User: What is the target, and where does the binder sit?

Target: MKPTRTPRCVNPPTAPRLYATRETPSPDRGLRMVVEVAQTVDATVGRITGDIDVLAAPSFALALAHLTDGGSPSRIIVDMTTVDFVGTSGLSVLSEFAETARRQHITWALAGSRAVLRPLEATGLAAMIPICSTVSAAFDKVEKIAHT

Starting binder: SDEGLSPEERERRRRERFIEFALLIIKQAHKEGTMQDPEIKAYLRRMAEGLNDERVWELIKKLQ

Co-folded model of the target and the binder:
């Protein structure tokens, strides 16, 4: 399956594409992370579901990099509201993505479950990542940042 | 440099970077005063189990 990105235009949004991340799963965990991508007229949304442990972290990094792929993806929503666990390897990936987005002037927000937001807050990383608890709030945040 | 490294050596370097980041995260949780929060204790334990590296376990033990 290939991701498809369309430039911002008057056409209807492109249907989401799905990634599977089971190339090297833990023997006692199976498939732990699923990624879905949706293109809207206002933002690219990447939805991540499941666990991001050390084995999933490289696939997580590729999924995030893909959200910046092509066109002019000036607004990105990372939807992690259904992520059950993010290890420090996943936090490292998020930290690197935040720096990349800053350098490339990409406006983004992360909508996270408690399992995602709590470690980000407890470690001080939340100061560097535009976090929200809902996807709706993440859309509002990227719209507000984009007009400053 | 990762240039010229085998796929196995690149993987080992990536895991080493993850371990170094985990050590930083433990130190930051300590600095933030969150190390004794039961939820953060459970998080750090699960993270340490996934990395399975003695340096990570030793730092958690030292700072708790």
């Amino acid at each position: 399956m290939k991701p498809t990105r369309t430039p911002r235009c008057v056409n209807p949004p492109t249907a989401p594409r799905l990634y599977a991340t089971r190339e090297t799963p833990s023997p006692d965990r199976g498939l732990r992370m699923v990624v879905e991508v949706a293109q809207t007229v206002d933002a690219t949304v990447g939805r991540i579901t499941g666990d991001i442990d050390v084995l999933a972290a490289p696939s997580f990094a590729l999924a995030l990099a893909h959200l910046t792929d092509g066109g002019s993806p000036s607004r990105i929503i990372v939807d992690m509201t259904t992520v059950d666990f993010v290890g420090t390897s996943g936090l490292s990936v998020l930290s690197e993505f935040a720096e990349t987005a800053r350098r490339q002037h990409i406006t983004w927000a992360l909508a996270g479950s408690r399992a995602v937001l709590r470690p980000l807050e407890a470690t001080g990383l939340a100061a560097m990542i535009p976090i929200c608890s809902t996807v709706s709030a993440a859309f509002d945040k990227v719209e507000k940042i984009a007009h400053t | 440099s990762d240039e010229g490294l085998s796929p196995e050596e690149r993987e080992r370097r990536r895991r080493e970077r993850f371990i170094e980041f985990a050590l930083l995260i433990i130190k930051q949780a300590h600095k933030e005063g969150t190390m004794q929060d039961p939820e953060i204790k459970a998080y750090l334990r699960r993270m340490a189990e996934g990395l399975n590296d003695e340096r990570v376990w030793e730092l958690i033990k030292k700072l708790q």

Reply: The target is an anti-sigma factor antagonist from Rhodococcus. Its site combines helices and loops, against which this 64-residue minibinder lays two helices. All structures and binding effects here are computed rather than measured.

User: What do the binder mutations Ala22Leu and Ala29Gly do?

Reply: Predicted affinity decreases sharply. These first-helix alanines only graze target Thr88 and Ala122, respectively, and the variant has no reliable placement. Leucine may crowd its surroundings or glycine may loosen the helix; this step cannot separate the two.

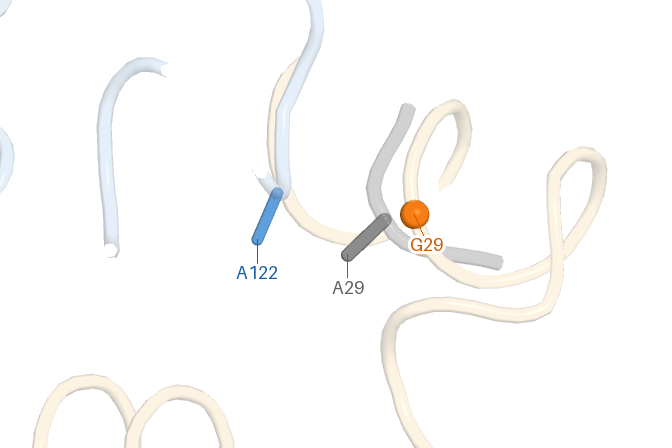
Ala29Gly beside target Ala122, with the old side chain gray, the new orange and target residues blue. In every panel, a dashed line is a polar contact in that particular model; some don't hold up in repeat predictions, and the text doesn't count them.

User: And Tyr43Ser?

Reply: It is a far poorer predicted binder. From the second helix, Tyr43 lies against target Phe85 through Thr88 and Pro119, hydrogen bonding to the backbone of Val86 and Thr88. Serine yields no trustworthy complex, probably because it has neither the ring's surface nor its reach.

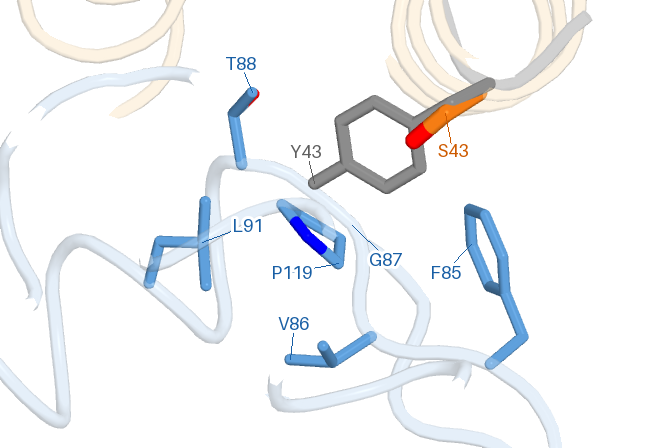
Tyr43Ser with target Phe85, Val86, Thr88 and Pro119.

User: What about Leu51Ile?

Reply: The modelled interface improves, making this the incumbent, the design that subsequent mutations build on. In the second helix, leucine rests on target Val54, whereas isoleucine only brushes Val54 and Thr88. Binder Glu32 also gains contact with target Thr123, which may help; the local contacts alone do not explain the gain.

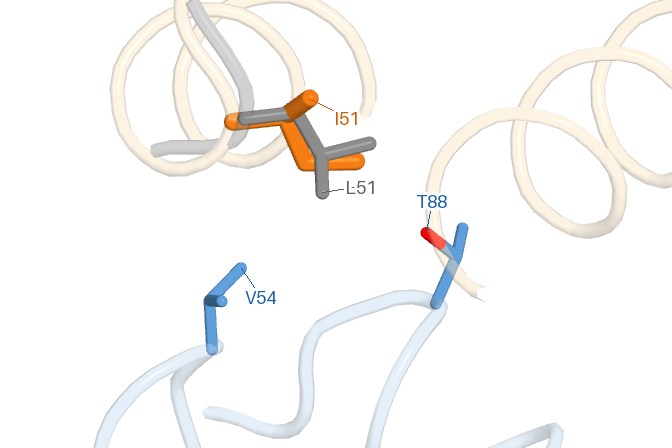
Leu51Ile with target Val54 and Thr88.

User: How does Leu24Lys fare?

Reply: It is predicted to weaken binding. Neither side chain steadily touches the target from this first-helix position, but binder Arg14, Ile25 and Glu32 lose contact with target Pro58, Leu125 and Thr123, respectively. That suggests an indirect shift in how the helix sits.

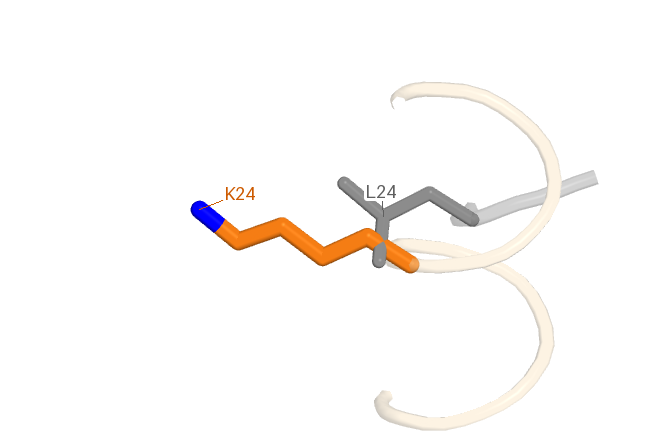
Leu24Lys, with no target residue near enough to draw.

User: Ala22Tyr together with Ile51Val?

Reply: The modelled interface deteriorates badly. Both original residues lightly touch target Thr88, with Ile51 also skimming target Val54, and the variant cannot be placed confidently. Tyrosine may be too bulky, though the shorter valine could contribute.

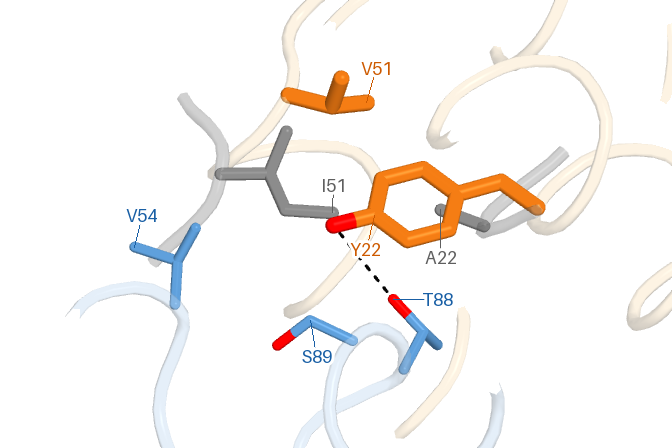
Ala22Tyr and Ile51Val with target Val54, Thr88 and Ser89.

User: What happens with Ala22Gly?

Reply: Predicted affinity again decreases steeply. Alanine's slight contact with target Thr88 seems too little to explain why no dependable pose remains. Glycine's flexibility may destabilize the helix, and alanine plausibly offers both compactness and helical support.

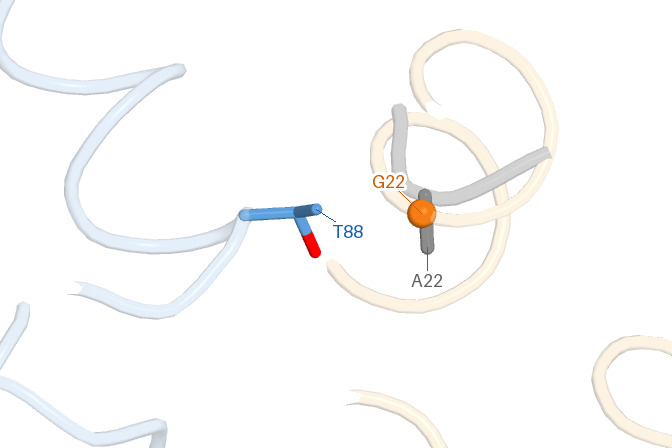
Ala22Gly beside target Thr88.

User: And Ile25Gln?

Reply: This is predicted to weaken binding greatly. Ile25, in the first helix, nestles against target Thr88, Thr123 and Leu125, while glutamine leaves the docking uncertain. A polar amide probably suits that patch of methyl groups poorly.

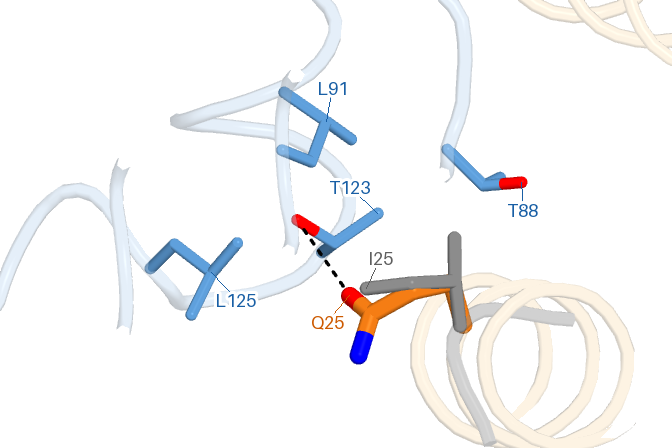
Ile25Gln with target Thr88, Leu91, Thr123 and Leu125.

User: What comes of Arg17Phe with Ile40Thr?

Reply: Predicted affinity increases greatly, and both mutations join Leu51Ile in the incumbent. In the second helix, Ile40 leans on target Arg118 and Ala122; threonine instead hydrogen bonds to Arg118. Position 17, in the first helix, has no lasting target contact before or after.

Other contacts shift too. Binder Phe18, Phe21 and Gln28 gain target Thr88, Thr123 and Ala122, respectively, while binder Arg14, Phe18 and Ile25 lose target Pro58, Ala57 and Thr88. A polar partner for the arginine may help, but neither mutation can be credited alone.

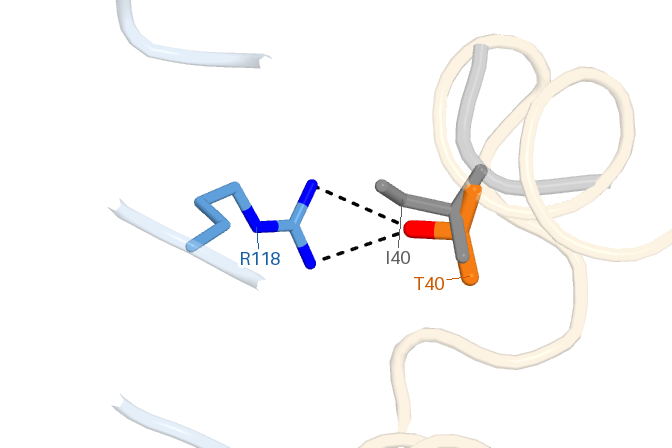
Ile40Thr beside target Arg118.

User: How about Ile25Leu?

Reply: The result is a much poorer predicted binder. In the incumbent, Ile25 meets target Pro119 and Thr123, and so does leucine, so the contacts do not explain the loss. Taken with the glutamine result, this suggests that isoleucine's shape matters beyond its hydrophobicity.

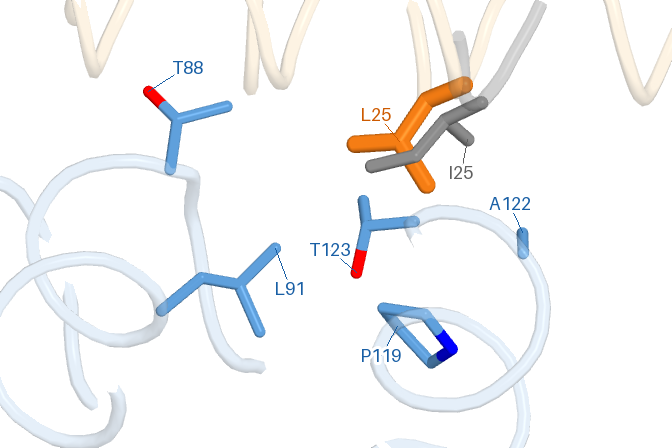
Ile25Leu with target Thr88, Pro119 and Thr123.

User: And Leu24Asn combined with Ile25Leu?

Reply: The modelled interface deteriorates severely. The incumbent's Leu24 now rests on target Thr123, alongside Ile25 on target Pro119 and Thr123, but the double mutant finds no convincing position. Ile25Leu is already costly alone, so the asparagine's share is unclear.

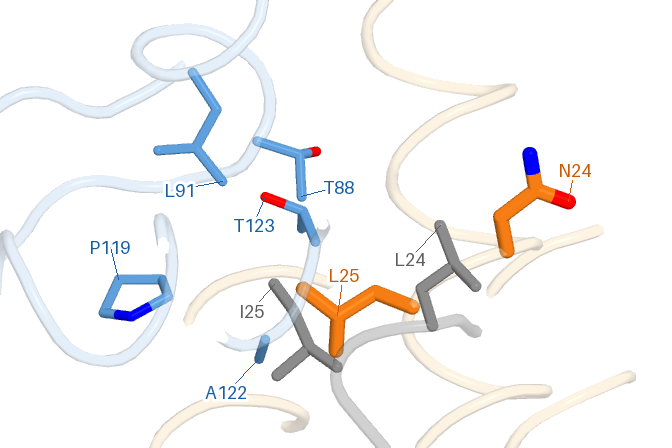
Leu24Asn and Ile25Leu with target Pro119, Ala122 and Thr123.

User: What does Arg46Pro do?

Reply: It brings a large decrease in predicted affinity. Arg46, in the second helix, forms a salt bridge with target Asp51 and lies against target Phe85. Proline gives no reliable complex; it removes the charge and long side chain, and probably disrupts the helix too.

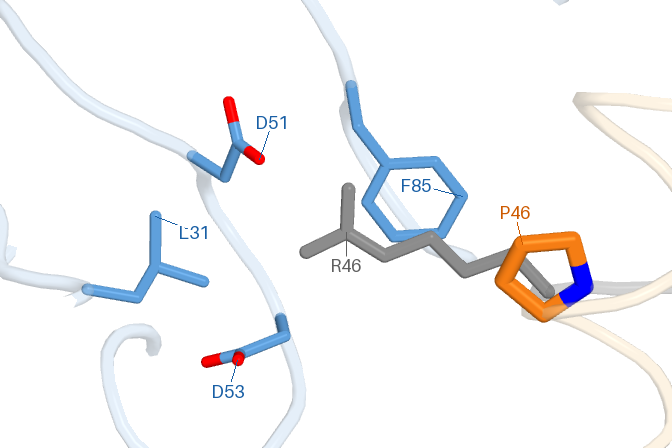
Arg46Pro with target Asp51, Asp53 and Phe85.

User: Arg46Tyr with Met47Phe?

Reply: Together they are predicted to weaken binding substantially. Arginine's bridge to target Asp51 and neighboring methionine's contact with target Thr88 give way to an uncertain pose. Lost charge, crowding by two rigid rings, or both could be responsible.

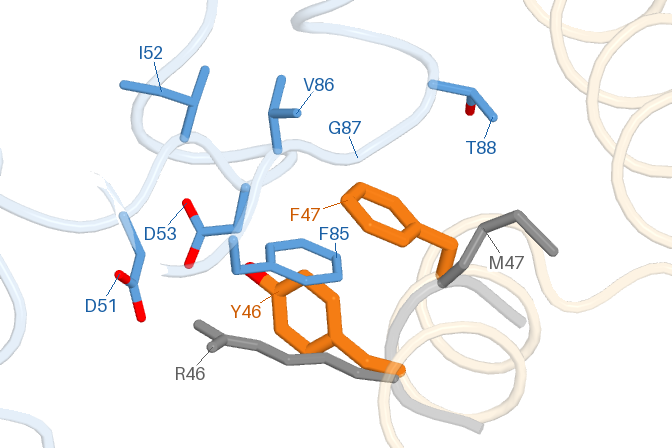
Arg46Tyr and Met47Phe with target Asp51, Phe85 and Thr88.

User: What about Phe21Gln with Arg46Ile?

Reply: This is a far poorer predicted binder. From the first helix, Phe21 spreads across target Thr88, Leu91, Ser92, Thr123 and Leu125. The variant lacks both that ring and the charge facing target Asp51, and has no credible placement. Either loss might account for it.

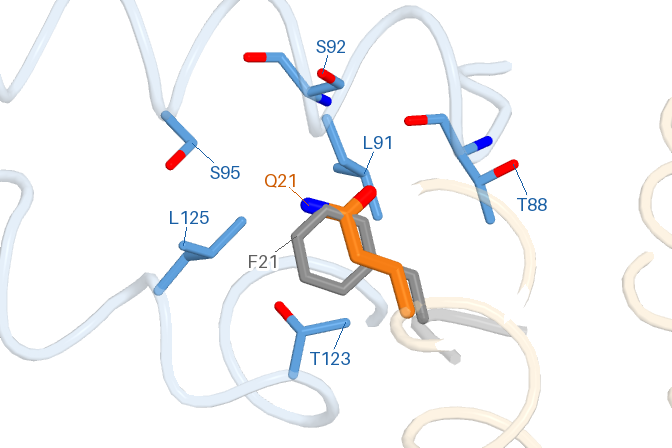
Phe21Gln with target Thr88, Leu91, Ser92, Thr123 and Leu125.

User: And Leu24Asn by itself?

Reply: Predicted affinity decreases. Leucine's packing against target Thr123 becomes a glancing contact with target Ala122. Since lysine also loses ground here, a nonpolar side chain may help seat this helix.

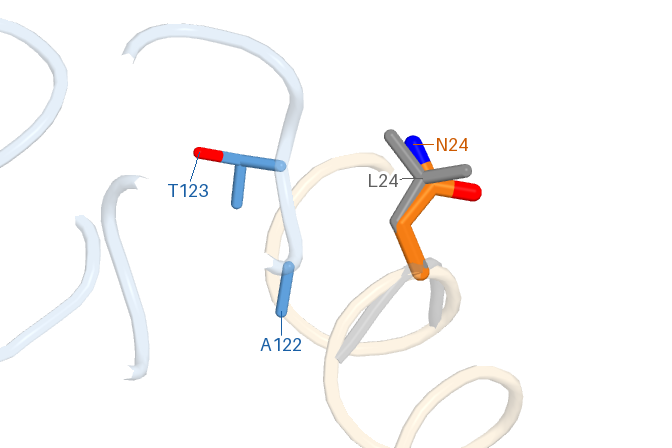
Leu24Asn with target Ala122 and Thr123.

User: How does Phe18Asn fare?

Reply: It is predicted to strengthen binding and is carried into the incumbent. In the first helix, phenylalanine covers target Thr88, Ser89 and Ser92. Asparagine keeps the Thr88 contact and hydrogen bonds to both serines, while binder Arg14 gains a salt bridge to target Glu96. An amide apparently suits these hydroxyls better than a ring does.

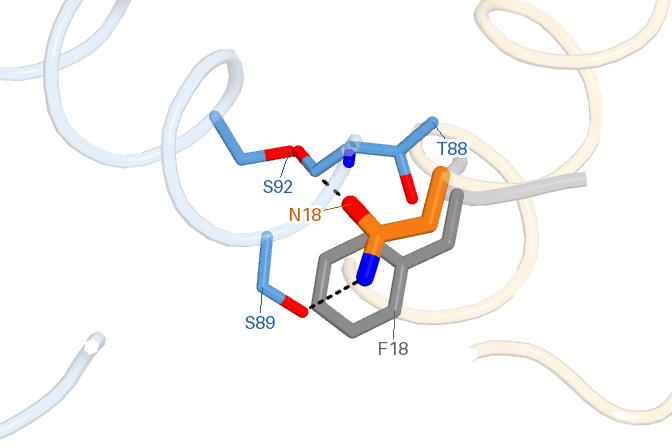
Phe18Asn with target Thr88, Ser89 and Ser92.

User: What happens with Arg46Trp?

Reply: The modelled interface deteriorates sharply. The incumbent's Arg46 bridges target Asp51 and Asp53 and contacts Phe85, despite the like charge of target Arg29 nearby. Tryptophan produces no dependable pose, suggesting that a large neutral ring cannot replace the positive charge.

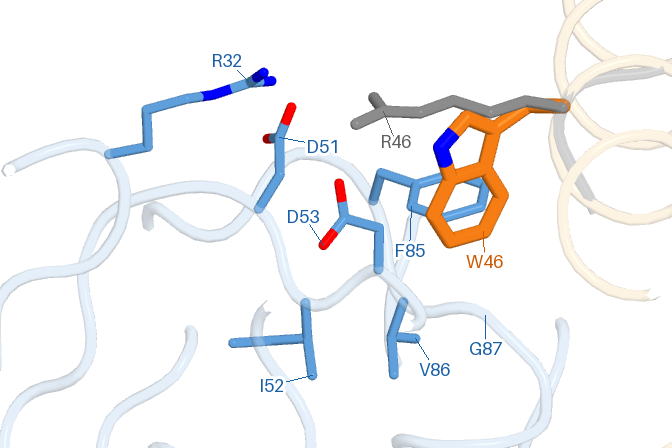
Arg46Trp with target Asp51, Asp53 and Phe85.

User: Which design is best overall?

Reply: The incumbent carrying Arg17Phe, Phe18Asn, Ile40Thr and Leu51Ile is a far better predicted binder than the start, with a confidently modelled interface.

Its sequence: SDEGLSPEERERRRREFNIEFALLIIKQAHKEGTMQDPETKAYLRRMAEGINDERVWELIKKLQ

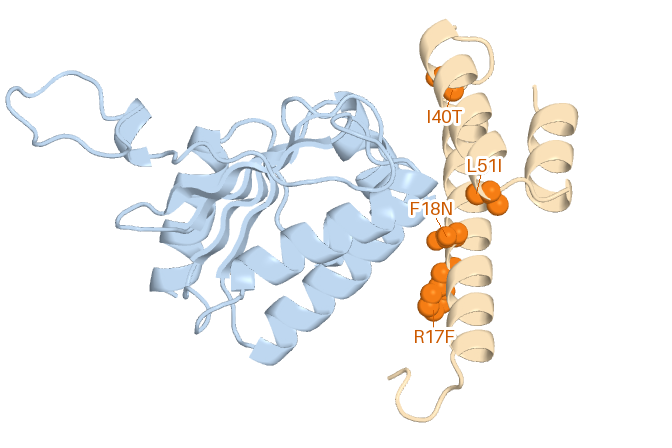
The whole final complex, with the target pale blue, the binder pale orange and side chains that differ from the start as orange spheres.

User: What does this target want from a binder?

Reply: On the binder's first helix, the predictions favor a nonpolar center with polar edges. The Phe21 ring covers the patch around target Leu91 and Leu125, Ile25 meets target Pro119 and Thr123, and Leu24 adds contact with Thr123. Around them, Asn18 hydrogen bonds to target Ser89 and Ser92, while Arg14 and Glu32 pair with target Glu96 and Arg118.

On the second helix, they favor Tyr43, which contacts target Phe85 and Pro119 and hydrogen bonds to the Val86 backbone, and a positive Arg46 facing target Asp51 and Asp53. Nonpolar Met47 and Ile51 settle against target Thr88. Binder Phe17 and Thr40 are supported only as a pair, and neither holds a steady target contact in the final model.

The predictions disfavor shrinking Tyr43 to serine, replacing Arg46 with neutral residues, making position 24 polar, and exchanging Ile25 even for leucine. They also favor keeping Ala22: glycine is costly alone, and bulkier residues fare poorly too, though only in combination with other mutations.